Mutating an antibody against a Streptomyces MazG protein

The target was the NTP pyrophosphohydrolase MazG putative catalytic core domain-containing protein from Streptomyces.

Target sequence: MISPEQWSTIRDLVAWLNAENGYSPDEISLRILKLSEEVGEAAQAWIGVRGQNPRKGVTHTTTDVADELCDVIVTAAVALASISDDPEEHLRAKLAKIASRPRTPETVTA

Starting antibody Fv, numbered sequentially along each chain: VH: QVQLQESGPGLVAPSQSLSITCTVSGFSLTDYGVNWVRQPPGKGLEWLGMITDLGTTYYNSALKSRLSISKDNSKSQVFLKMNSLHTDDTARYYCARSQRYVIDYWGQGTTVTVSS VL: DIVLTQSPASLSASVGETVTITCRASGNLFASLAWYQQKQGKSPQLLVYYAKRLADGVPSRFSGSGSGTQYSLKINSLQPDDFGSYYCQHLNYPKTFGGGTKLEIK

Predicted complex (target, then binder):
């Protein structure tokens, strides 16, 4: 779970964005869109770990991937806190729902 | 149009409990939070606590042990309860709507006097 | 909890003057601050949110500024209707108010 101290930091980031950019529908759309950018950076880092580009080779470490995944998490939390006045409870309730899912197989046949 | 209206007891004895109801209209309690703020005569504003659109409560740290905030979304009502009243709790009590942490609309307030 | 210290506690000024009220916080607010006006016998009304954004219907002669731990509300060309008390407020939980500034028109 994101800690209360970490949520306080996320709320501070949202406050700063709200002060500088407002929170119109267009601004909120851009905060959500930024998540796609951060996911792309995580993908780039993983490609760099695997050295998939033969011109470049191995350019990244798994630490780099972890850092980019943290950026994805923080960006998602900022977007959530931008559209919800109670982002902590929203995440708590969602995780509780996921944790309570029956582990019934969807494709259990022969 | 957005309206909030407080209804409370007026006069309450020390050591008893205070109950105030905030009735809202023009918005849904599932979309907005509601805050409680008090103002002693001739003094400044003091935030007491709030309940979010999802039902999470936050309280003034110094008063937390004596406060309880709840709501009934279907009745458009928010409730403040304060236990163990002192004469220092004499104040005008407001409910006020918030979104994105900003309080934007206030009720007219109701005066509560704590006296024997 | 964030402590907000407003200054001055009271202020007298003439119509047409410009005044500035300050709010100092015990920690960085990251612009999580609002300003309220309360006329005598009335409920507070929002003036400024997120340090510098004017609420709907608030005249442009009001402006907010500041960052970090220091914030200000400026009122240009005071009008008779500006008489009252002004409060700053920290927006995040637990919310806190400053002690208030009473503005009296000479």
């Amino acid at each position: 779970m994101i800690s209360p101290e970490q949520w306080s930091t996320i709320r501070d980031l949202v406050a700063w964005l709200n002060a500088e950019n407002g929170y119109s529908p267009d601004e909120i759309s851009l905060r959500i869109l930024k998540l796609s950018e951060e996911v792309g950076e995580a993908a780039q880092a993983w490609i760099g770990v695997r050295g998939q580009n033969p011109r470049k080779g191995v350019t990244h470490t798994t630490t780099d991937v972890a850092d980019e995944l943290c950026d994805v998490i923080v960006t998602a939390a900022v977007a959530l806190a931008s559209i919800s006045d109670d982002p902590e409870e929203h995440l708590r309730a969602k995780l509780a729902k996921i944790a309570s899912r029956p582990r019934t197989p969807e494709t259990v046949t022969a | 149009q957005v309206q909030l209206q407080e209804s409370g007891p007026g006069l309450v004895a020390p050591s008893q409990s205070l109950s105030i109801t905030c009735t809202v209209s023009g918005f849904s309690l599932t979309d907005y939070g509601v805050n409680w703020v008090r103002q002693p005569p001739g003094k400044g504003l003091e935030w007491l606590g709030m309940i979010t659109d999802l039902g999470t409560t936050y309280y003034n740290s110094a008063l937390k042990s004596r406060l309880s905030i709840s709501k009934d979304n279907s009745k458009s009502q928010v409730f403040l309860k304060m236990n163990s009243l002192h004469t220092d709790d004499t104040a005008r009590y407001y409910c006020a709507r918030s979104q994105r942490y900003v309080i934007d609309y206030w009720g007219q307030g109701t005066t509560v006097t704590v006296s024997s | 909890d964030i402590v907000l210290t407003q200054s001055p506690a009271s202020l007298s000024a003439s119509v047409g003057e410009t005044v500035t009220i300050t709010c100092r916080a015990s920690g960085n607010l990251f612009a999580s601050l609002a300003w309220y006006q309360q006329k005598q016998g009335k409920s507070p009304q929002l003036l400024v949110y997120y340090a510098k954004r004017l609420a709907d219907g608030v005249p442009s002669r009001f402006s907010g500024s500041g960052s970090g731990t220091q914030y200000s509300l400026k009122i240009n060309s005071l009008q008779p209707d500006d008489f009252g008390s002004y409060y700053c407020q920290h927006l995040n939980y637990p919310k806190t108010f400053g002690g208030g500034t009473k503005l009296e028109i000479k």

All structures and outcomes here were predicted by a model rather than measured, and real binding may differ.

The first variant changed heavy Tyr58 to Val and heavy Ser98 to Asp. It was predicted to bind far worse than the starting design, which remained the baseline. Tyr58 had grazed target Asp86 and Glu88, and Ser98 target Asp85. The variant could not be placed reliably, perhaps because the added negative charge repelled this acidic patch.

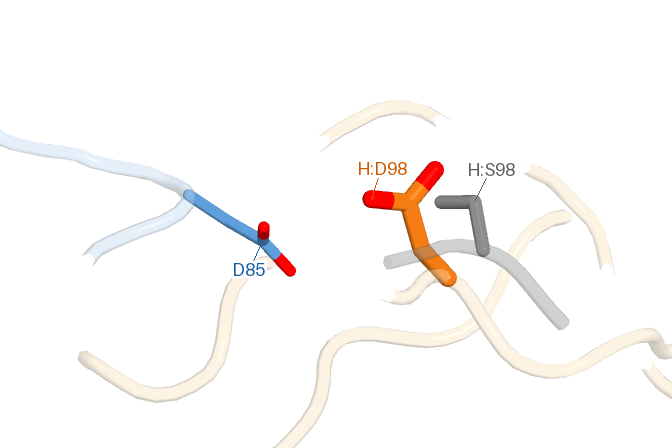
Heavy Ser98 to Asp beside target Asp85, with the old side chain gray, the new one orange and the target blue. In every panel, a dashed line is a polar contact in that particular model; the text goes by what most predictions agree on, which may be fewer bonds.

Light Ala31 to Gly and light Arg53 to His together were predicted to bind better, and became the baseline. Position 31 still only brushed target Ala19. His53 kept arginine's hydrogen bonds to the backbone of target Asn18 and Ala19, but not its contacts with Glu20 and Gly22. Light Tyr50 also lost a hydrogen bond to target Asn18, and light Lys52 a salt bridge to target Glu20. These losses leave the gain unexplained.

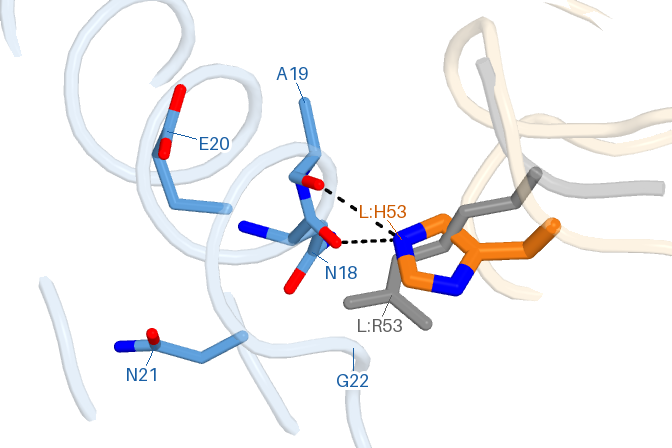
Light Arg53 to His beside target Asn18 through Gly22.

The next variant combined heavy Leu54 to Thr, heavy Val102 to Trp, light Tyr50 to Met and light Asn92 to Trp. Predicted binding was far worse, with no dependable complex. Leu54 had rested against target Asp86, Glu89 and His90, and Tyr50 against target Ala15, Asn18, Ala19 and Tyr23. Losing that packing, or crowding the rim with tryptophans, could have been responsible.

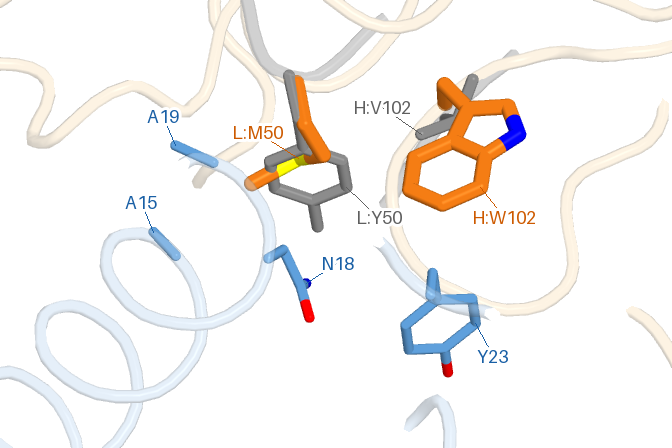
Light Tyr50 to Met and heavy Val102 to Trp near target Ala15, Asn18, Ala19 and Tyr23.

With heavy Thr52 to Ser, heavy Arg100 to Ile and light Leu29 to Ile, the antibody was predicted to bind much worse. Ser52 preserved the hydrogen bond to target Asp86, and position 29 stayed peripheral. Ile100 still lay against target Tyr23, but its nonpolar side chain could not make arginine's hydrogen bond to the target Ser82 backbone, possibly part of the cost.

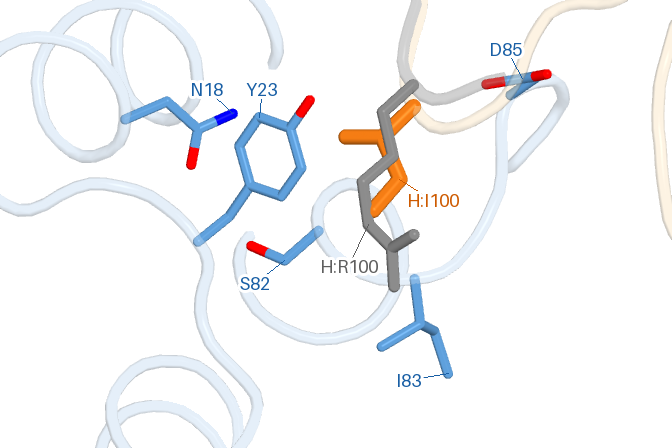
Heavy Arg100 to Ile among target Tyr23, Ser82 and Asp85.

Mutating light Tyr49 to His and light Tyr50 to Arg made predicted binding far worse. Both tyrosines had leaned on target Tyr23, and the model found no convincing arrangement without them. Their broad rings probably suited this uncharged surface better than the more polar replacements.

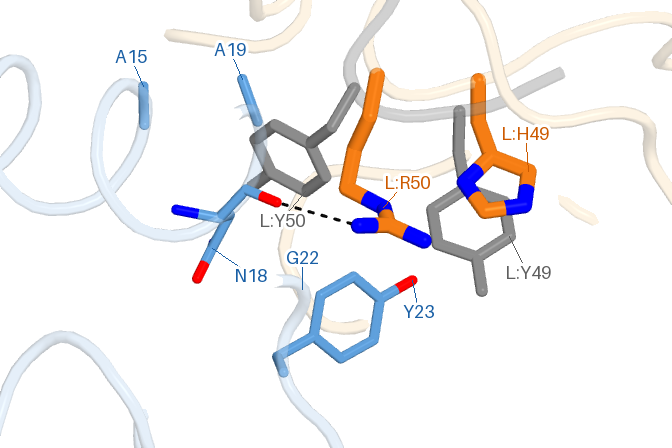
Light Tyr50 to Arg and Tyr49 to His near target Ala15, Asn18, Ala19 and Tyr23.

A variant carrying heavy Thr52 to His, heavy Leu54 to Lys, heavy Arg100 to His and light Tyr49 to Val was predicted to bind about as well as the baseline, and was not kept. His52 hydrogen-bonded to the target Asp85 backbone instead of Asp86, while Lys54 retained leucine's packing. His100 lost the bond to target Ser82 but stayed against Tyr23, which Val49 scarcely reached. Light Lys52 regained its salt bridge, perhaps compensating.

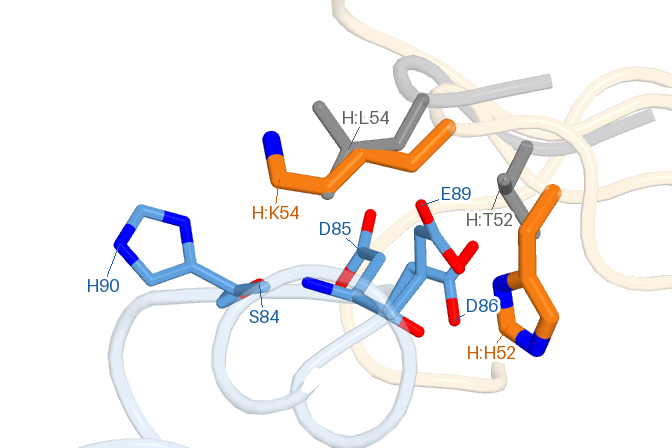
Heavy Leu54 to Lys and Thr52 to His beside target Asp85, Asp86, Glu89 and His90.

Next came heavy Leu54 to Tyr, light Tyr50 to Gln and light His53 to Asn. This variant was predicted to bind far worse, and its position on the target was uncertain. Glutamine may have failed to replace the ring covering target Ala15 and Tyr23, though extra bulk near target His90 or disturbed bonds from light position 53 could also have mattered.

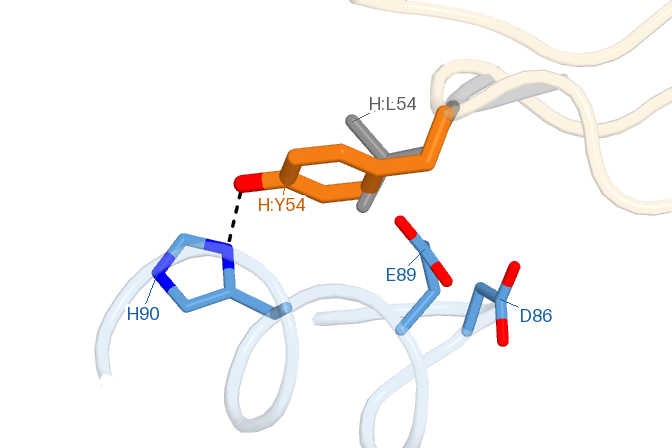
Heavy Leu54 to Tyr beside target Asp86, Glu89 and His90.

Heavy Thr56 to Ile, heavy Arg100 to Thr, heavy Tyr101 to Trp and light Gly31 to Ala gave far worse predicted binding, with no trustworthy structure. The mutations removed the hydroxyl bonded to target Asp86, shortened the side chain reaching target Tyr23 and Ser82, and enlarged the ring against target Arg11. Their effects could not be separated.

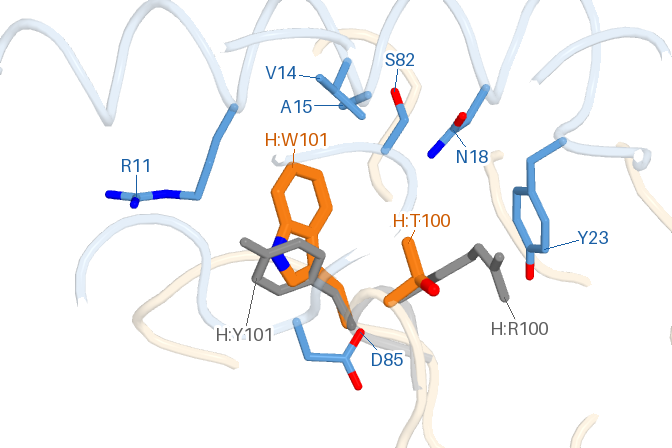
Heavy Arg100 to Thr and Tyr101 to Trp, overlaid on the baseline pose near target Arg11, Tyr23, Ser82 and Asp85.

Another variant joined heavy Tyr32 to His, heavy Thr52 to Ser, heavy Arg100 to Ile and light His53 to Asn. It was predicted to bind much worse. Position 32 made no lasting contact, and Ser52 still bonded to target Asp86. Ile100 left target Tyr23 and Ser82 for Ile83 and Ser84, while Asn53 lost the bond to target Ala19. Either shift may have hurt.

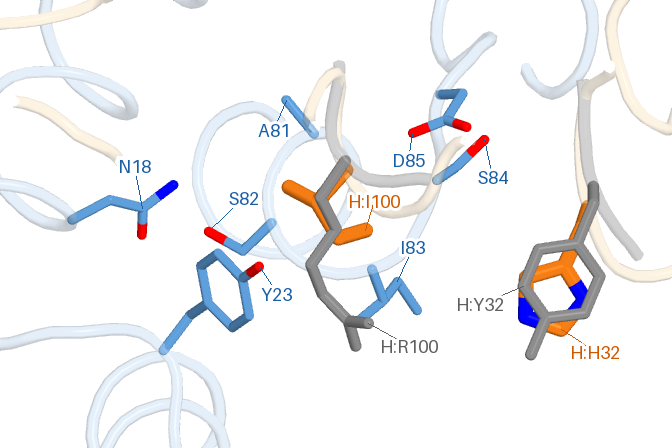
Heavy Arg100 to Ile and Tyr32 to His with target Tyr23 and Ala81 through Asp85.

Changing heavy Gln99 to Tyr, light Phe30 to His and light Tyr49 to Ile left predicted binding about the same, so the baseline stood. Position 99 still skimmed target Asp85. His30 kept the packing against target Asp12 and the backbone bond to Trp16, and Ile49 still met target Tyr23, suggesting that neither original ring was essential.

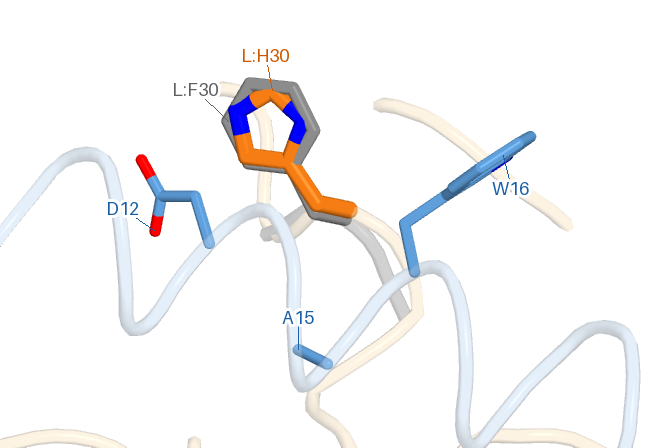
Light Phe30 to His beside target Asp12, Ala15 and Trp16.

Heavy Thr52 to Ser, heavy Gln99 to Glu and light Ser32 to Ala made little difference to predicted binding and were not carried forward. All three positions kept their contacts. Ser52 thus seemed tolerable, casting suspicion on heavy Ile100 in the earlier variants. Yet heavy Arg100 lost its bond to target Ser82 here, so that bond alone probably did not explain those drops.

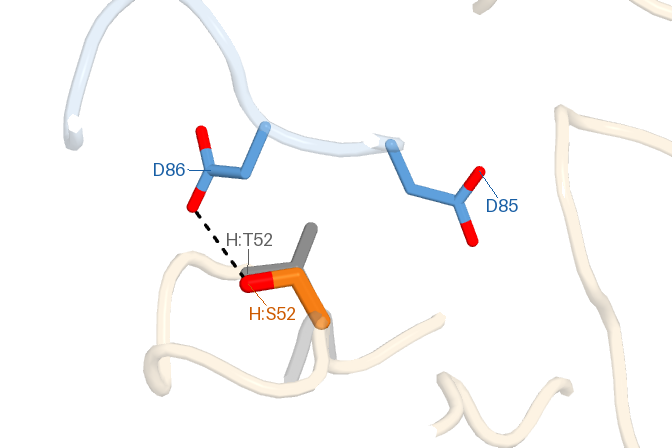
Heavy Thr52 to Ser beside target Asp85 and Asp86.

The combination of heavy Leu54 to Ser, heavy Gln99 to Asn, light Gly31 to Phe and light Tyr50 to Thr was predicted to bind far worse. No clear binding geometry emerged. Small side chains at 54 and 50 probably gave up packing, and Phe31 may have crowded target Ala19.

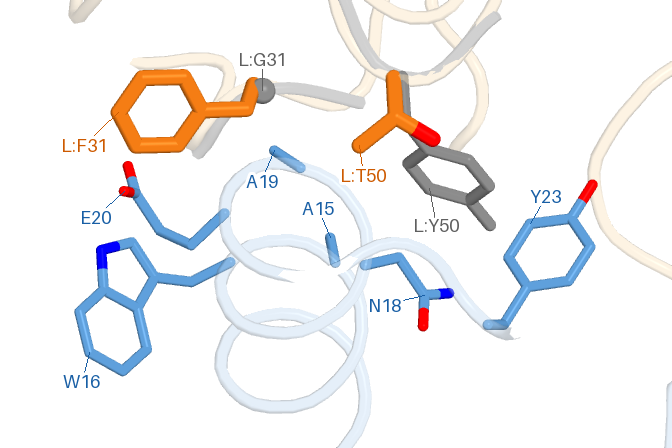
Light Tyr50 to Thr and Gly31 to Phe, overlaid on the baseline pose near target Ala15, Asn18, Ala19 and Tyr23.

With heavy Asp53 to Tyr, heavy Thr56 to Ser and heavy Gln99 to His, the antibody was predicted to bind better and became the baseline. Asp53 had held a negative charge close to target Asp86. Tyr53 instead packed there and hydrogen-bonded to target Ser84 and His90. Ser56 kept its bond to target Asp86, His99 remained marginal, and heavy Tyr101 gained contacts with target Asp85. Trading repulsion for contact was the likeliest benefit, although no variant isolated it.

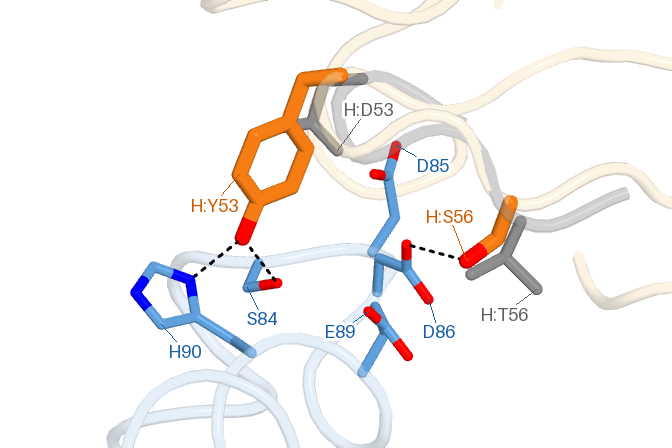
Heavy Asp53 to Tyr and Thr56 to Ser beside target Ser84, Asp86 and His90.

Heavy Val102 to Ile, light Ser32 to Trp and light Tyr50 to Asn followed. Predicted binding was much worse, and the complex could not be modelled with confidence. Val102 and Tyr50 had both pressed against target Tyr23. Asparagine probably covered less of that surface, while tryptophan may not have fitted beside target Ala15.

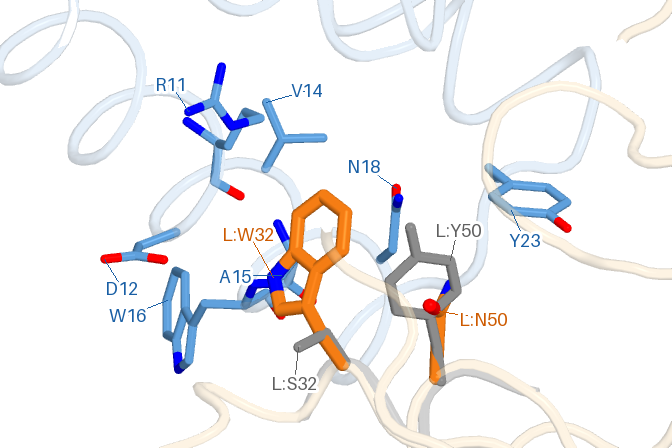
Light Tyr50 to Asn and Ser32 to Trp, overlaid on the baseline pose near target Ala15, Asn18 and Tyr23.

A variant with heavy Thr57 to Glu, heavy Tyr58 to Arg, light Ser32 to Ala and light His53 to Ile was predicted to bind better, and all four mutations were kept. Where Tyr58 had grazed target Asp86, Arg58 formed salt bridges with Asp86 and Glu88 and hydrogen-bonded to the Asp85 backbone. Positions 57 and 32 still made little or no contact. Ile53 gave up histidine's hydrogen bonds, while the backbones of heavy His99 and Arg100 gained bonds to target Tyr23. The new charge pairing plausibly outweighed the losses.

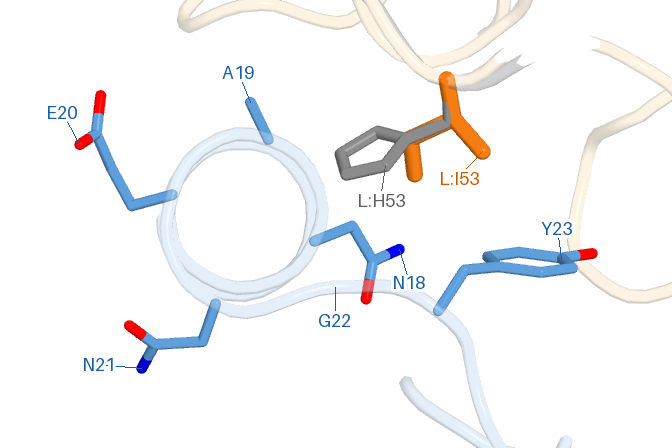
Light His53 to Ile beside target Asn18 through Tyr23.

That variant was the best overall, with a confidently modelled interface, and was predicted to bind far better than the start: VH: QVQLQESGPGLVAPSQSLSITCTVSGFSLTDYGVNWVRQPPGKGLEWLGMITYLGSERYNSALKSRLSISKDNSKSQVFLKMNSLHTDDTARYYCARSHRYVIDYWGQGTTVTVSS VL: DIVLTQSPASLSASVGETVTITCRASGNLFGALAWYQQKQGKSPQLLVYYAKILADGVPSRFSGSGSGTQYSLKINSLQPDDFGSYYCQHLNYPKTFGGGTKLEIK

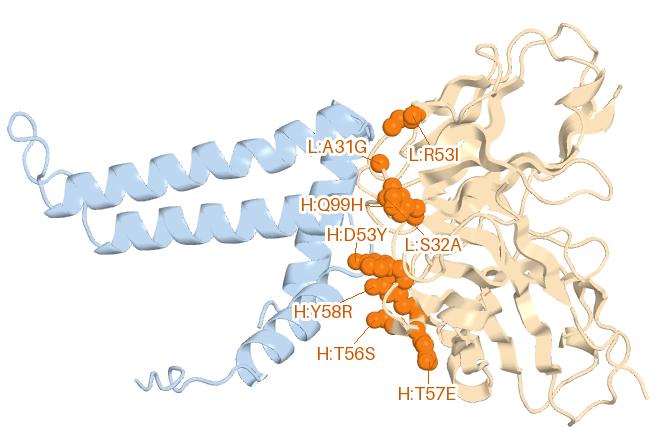
The final complex, with the target pale blue, the antibody pale orange and side chains that differ from the start as orange spheres.

Along the target's acidic stretch from Ser84 to His90, the predictions favored hydrogen-bond donors and positive charge on the heavy chain: small hydroxyls at 52 and 56, tyrosine at 53 and arginine at 58, with leucine packing at 54. Around target Tyr23 and the preceding helix, they favored the ring of light Tyr50 and the long reach of heavy Arg100, supported by heavy Val102, while heavy Tyr101 spanned target Arg11 and Asp85. Light 30 and 49 and heavy 99 tolerated some variety.

The predictions argued against aspartate at heavy 53 or 98, isoleucine or threonine at heavy 100, and bulky rings at light 31 or 32. Above all, every variant lacking light Tyr50 was predicted to bind far worse. Because mutations always came in groups, each preference remains an inference.